# Shaping a minibinder for ribosomal protein bS20

The target is small ribosomal subunit protein bS20 from Bradymonas sediminis.

Target sequence: MVPTHDSAKKRVRQNAKRRLRNKDIRTRLTNCARSFEKTLAEGDIDAASTAAAKVESVYNRAVSKGVIPKARAARKISRVNQRLNAAKNA

Starting binder: SEKERKLEEIRREMEEIMEKAGVSKKKIIAMKAMLKLMAKPGARDPEDEEELRKLAEEFLKNFDEENRKKLRELIREYRRIAKENA

However plausible they look, all structures and binding effects here are computed, not measured.

## The contact faces of helices 2 and 3

Step 1 replaces L with Q at position 52 and F with W at position 59, both in binder helix 3. The old residues rest against target R83 and A41, respectively. Does binding stay the same?

Prediction: No, it falls sharply, and no reliable complex emerges. Added polarity or added bulk could be responsible. The starting binder remains the working design.

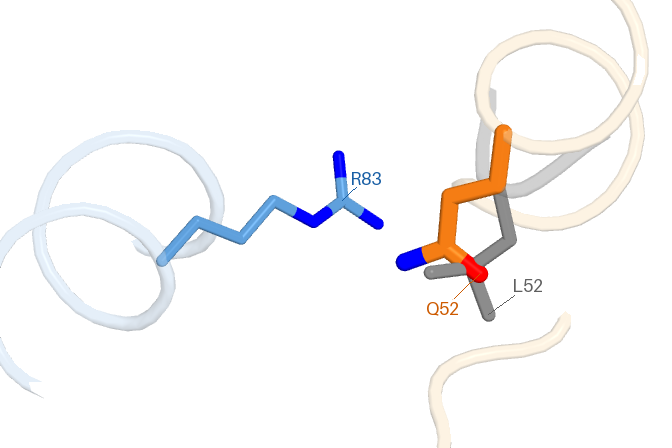
L to Q at position 52, overlaid on the earlier pose near target R83, with the old side chain gray, the new one orange and the target blue. Here and below, any dashes link polar atoms that lie close in one sampled model; some don't hold up in repeat predictions, and the text doesn't count them.

Step 2 makes M to L at position 18 and L to V at position 37. Binder M18 has no lasting target contact, while L37 in helix 2 meets target R83 and A86. Is this an upgrade?

Prediction: No, it's a large downgrade, with no dependable binding pose. Valine may be too short here, though position 18 could also matter.

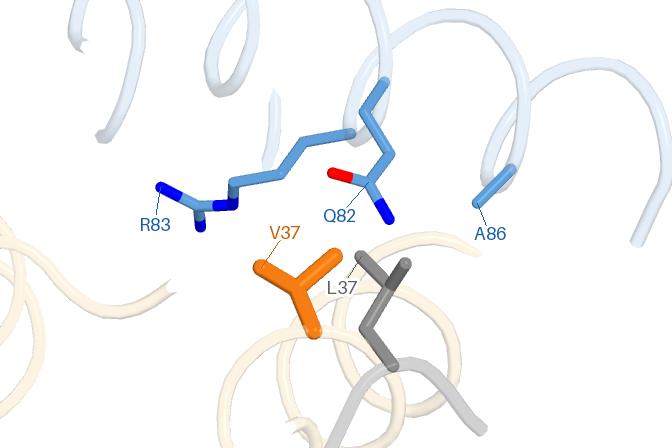
L to V at position 37, beside target Q82, R83 and A86.

Step 3 is L to I at position 55, where the leucine nestles against target E37 and L40. Will the target be held less tightly?

Prediction: Yes, far less tightly, and the model cannot place the binder confidently. Isoleucine is just as greasy but branches nearer the backbone, so shape probably matters.

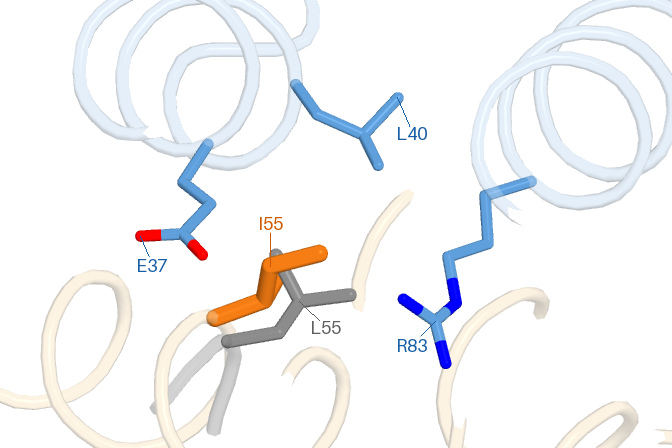
L to I at position 55, overlaid on the earlier pose near target E37, L40 and R83.

Step 4 is A to Q at position 30, which only grazes target L40 and G43. Is binding unchanged?

Prediction: No, it drops steeply, leaving no convincing complex. The alanine likely occupies a gap too narrow for glutamine.

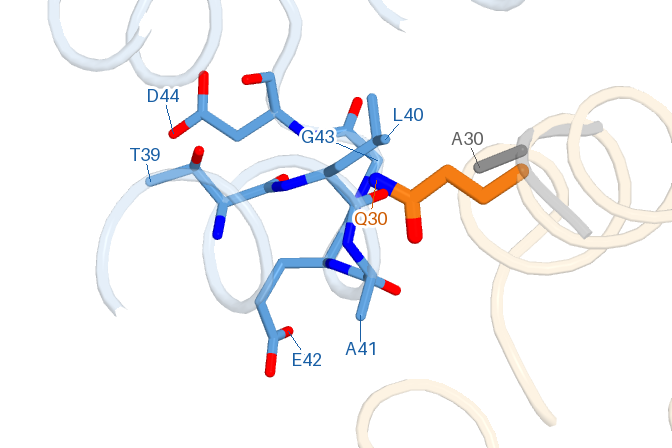
A to Q at position 30, overlaid on the earlier pose near target L40, A41, E42 and G43.

Step 5 makes E to W at positions 51 and 58. Binder E51 forms salt bridges with target K76, R79 and R83, and E58 leans on target K38 and A41. Is the pair an upgrade?

Prediction: No, it's a major downgrade, without a trustworthy pose. Losing the acid that faces a positive cluster is a plausible cause, but either bulky ring could contribute.

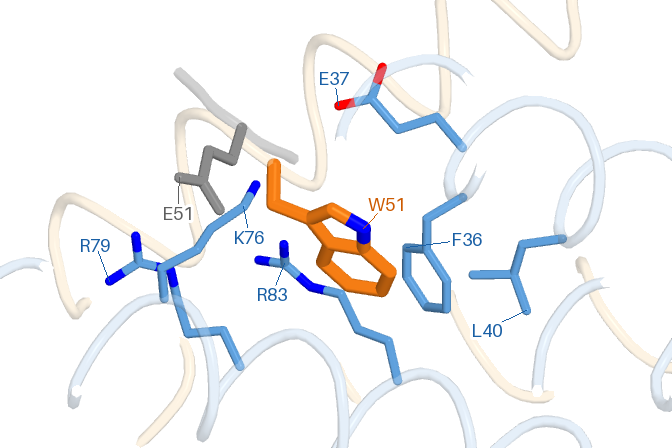
E to W at position 51, overlaid on the earlier pose near target K76, R79 and R83.

## Charged contacts and their neighbors

Step 6 is K to R at position 54, where the lysine just brushes target E37. Does the grip loosen?

Prediction: No, it becomes much tighter, and this is the new working design. Binder R54 lies against target R34 and E37 and forms a salt bridge with E37. Its broad, charged tip probably reaches the acid better, outweighing the nearby positive charges of target R34 and K76. Binder L52 loses contact with target R83.

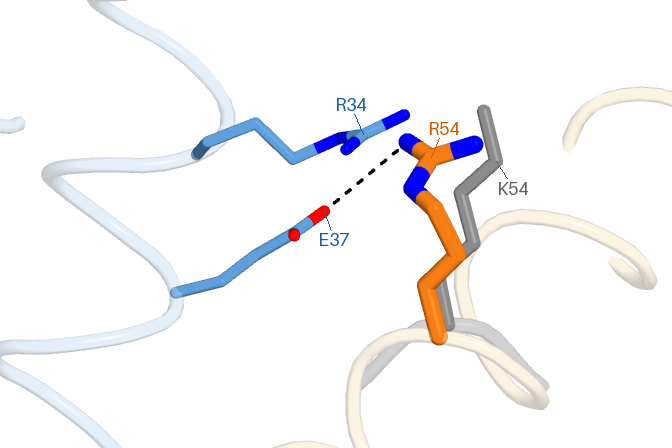
K to R at position 54, beside target R34 and E37.

Step 7 is A to M at position 43, a binder loop residue with no consistent target contact. With only this difference, does binding hold steady?

Prediction: No, it decreases greatly, and the pose becomes uncertain. The contacts don't explain why, though a larger side chain might disturb the loop.

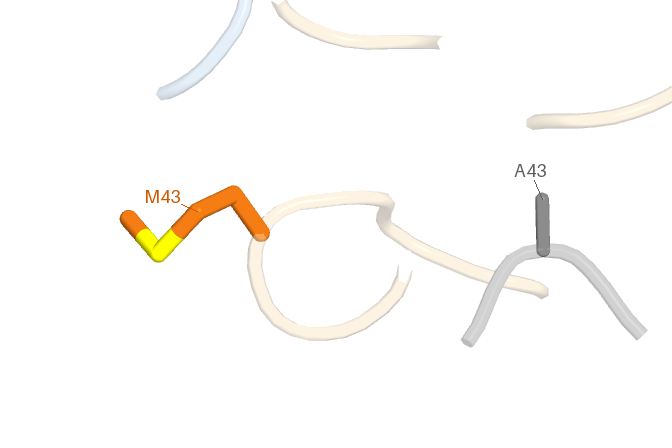
A to M at position 43, overlaid on the earlier pose, with no target residue close enough to draw.

Step 8 is A to V at position 33, which sits against target A86 and A87. Is valine an upgrade?

Prediction: No, it's a sideways move, so the alanine stays. Valine keeps only the A87 contact. Elsewhere, gains such as a hydrogen bond from binder K40 to target Q82 may offset losses such as the bridge from binder E47 to target R72.

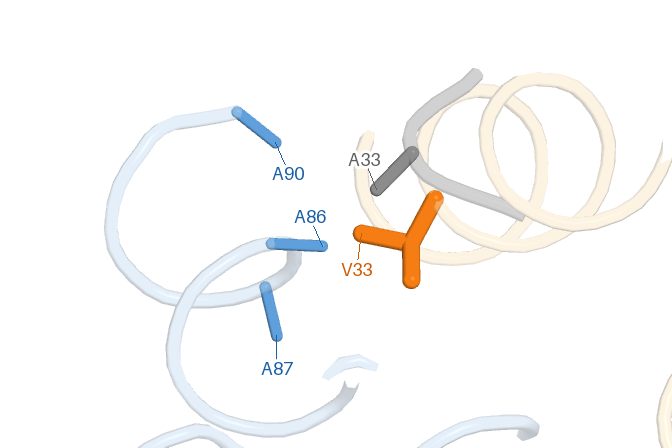
A to V at position 33, beside target A86, A87 and A90.

Step 9 is D to W at position 45, a loop aspartate that pairs with target R75. Will binding be weaker?

Prediction: Yes, much weaker, with no settled pose. Tryptophan cannot make that salt bridge and may also distort the loop.

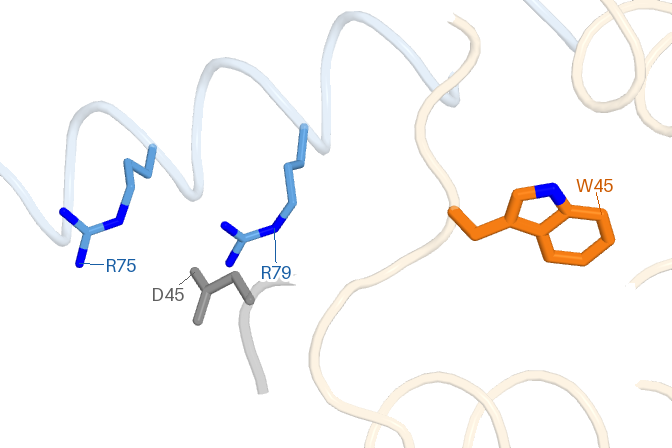
D to W at position 45, overlaid on the earlier pose near target R75 and R79.

Step 10 makes D to S at position 48 and R to E at position 76. Binder D48 bridges to target R79 and R83, while R76 in helix 4 has no regular target contact. Does binding remain the same?

Prediction: No, it falls a long way, and no credible complex forms. Serine's lack of charge is a likely cause, although the charge reversal at 76 could also hurt.

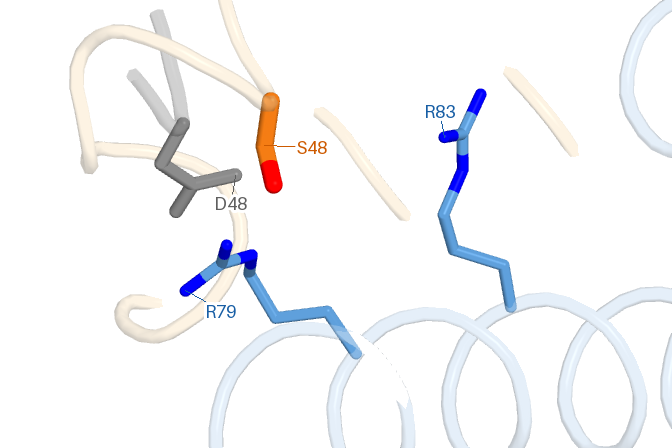
D to S at position 48, beside target R79 and R83.

Step 11 makes R to K at position 54 and Y to F at position 78. Binder R54 touches target R34 and bridges to E37, while Y78 has no stable target contact. Is this an upgrade?

Prediction: No, it's a large downgrade. The lysine scarcely reaches target E37, binder L55 and E58 also lose that residue, and F78 makes no lasting contact. Step 6 points to the missing arginine, though an effect from position 78 can't be excluded.

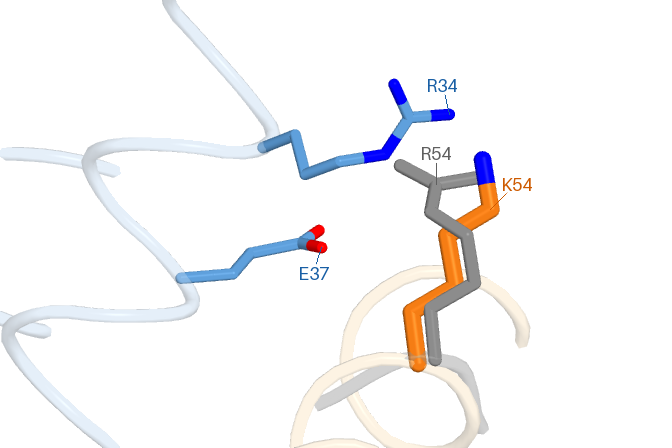
R to K at position 54, beside target R34 and E37.

## Around target E37 to E42

Step 12 is L to K at position 55, whose leucine lies on target E37 and L40. Will the target be bound less tightly?

Prediction: Yes, far less, and no reliable pose is found. Even with an acid nearby, lysine seems a poor substitute for leucine's nonpolar fit.

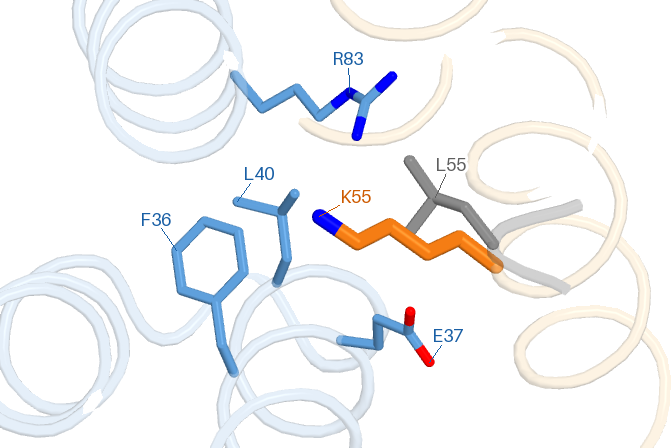
L to K at position 55, overlaid on the earlier pose near target F36, E37, L40 and R83.

Step 13 makes K to Y at position 27 and E to A at position 58. Binder K27 rests on target E42, and E58 on target E37, K38 and A41. Does binding stay level?

Prediction: No, it increases, and both replacements join the working design. Y27 keeps the E42 contact, while A58 only skims target E37 and A41. Binder K26 gains target E42, and A30 and L55 gain target A41, though some contacts, including L55 with target E37, disappear. The binder may sit more snugly, but this step cannot divide the credit.

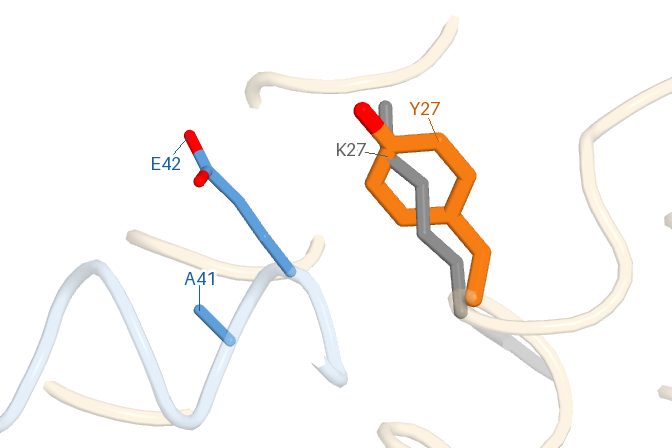
K to Y at position 27, beside target A41 and E42.

Step 14 makes K to I at position 40 and L to I at position 55. Binder K40, in the loop, has no persistent target contact, and L55 now meets target L40 and A41. Is this an upgrade?

Prediction: No, it's a steep downgrade, with no dependable complex. Isoleucine at 55 is the suspect, given its effect alone in step 3.

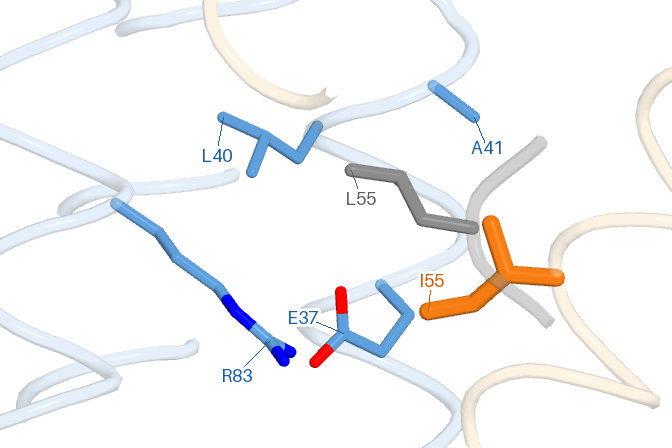
L to I at position 55, beside target E37, L40, A41 and R83.

Step 15 is A to E at position 58, where the alanine lightly touches target E37 and A41. Does the hold weaken?

Prediction: Yes, greatly. The glutamate makes only glancing contact with target K38 and A41, and may bring unwelcome bulk or negative charge near target E37. This supports the alanine's role in step 13 and offers no sign that tyrosine helps alone.

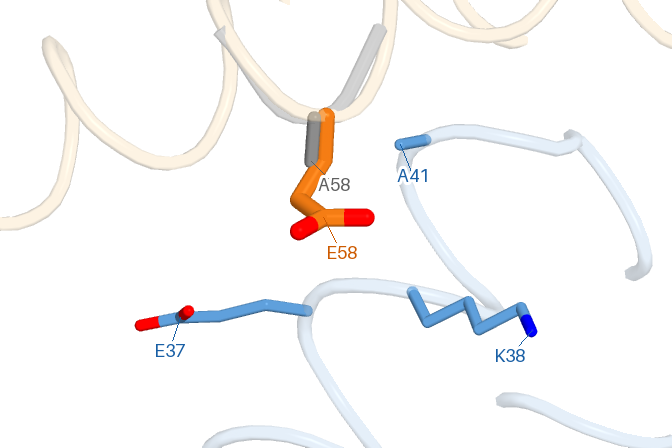
A to E at position 58, beside target E37, K38 and A41.

## Around target R79 to A86

Step 16 makes L to I at position 37 and A to M at position 43. Binder L37 contacts target R83 and A86, while A43 has no steady partner. Is binding unchanged?

Prediction: No, it decreases sharply. Binder I37 keeps target R83 but loses A86, and M43 reaches target R79. Binder E47 stops resting on R79, and L55 leaves target L40. Either replacement could be responsible, and methionine also hurts alone in step 7.

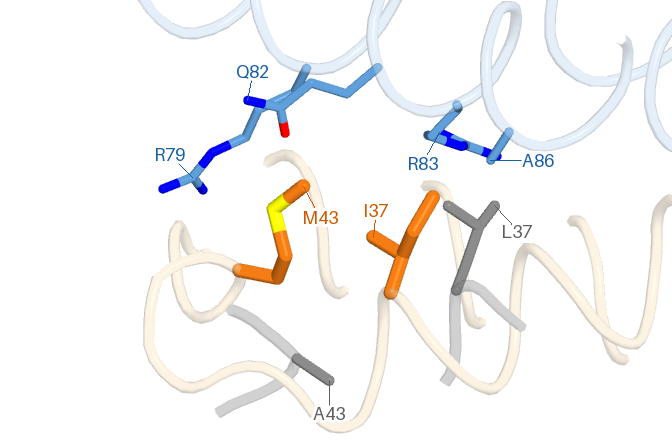
L to I at position 37 and A to M at position 43, beside target R79, Q82, R83 and A86.

## The whole interface

The best design comes from step 13 and carries K to Y at position 27, K to R at position 54 and E to A at position 58. It has a confidently modelled interface and is predicted to bind far better than the starting binder.

Final binder: SEKERKLEEIRREMEEIMEKAGVSKKYIIAMKAMLKLMAKPGARDPEDEEELRRLAEAFLKNFDEENRKKLRELIREYRRIAKENA

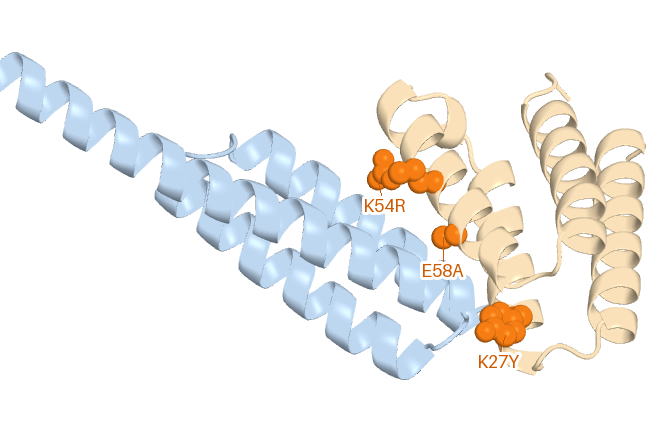
The final complex, with the target pale blue, the binder pale orange and the changed side chains as orange spheres.

The predictions favor acids at binder positions 47, 48 and 51, facing target K76, R79 and R83, plus aspartate at 45 in the loop. Across from target E37, they favor arginine over lysine at 54.

They also favor leucine at 55, against target L40 and A41, and less conclusively at 37, against target R83 and A86. Alanine suits positions 30, 43 and 58, while 33 accepts alanine or valine. Binder K26 and Y27 cover target E42, and N62 hydrogen-bonds to the backbone of target A41.

The modelled results argue against stripping the acids that face the positive cluster, swapping the contact leucines for isoleucine, valine or lysine, and putting long side chains at 30, 43 or 58.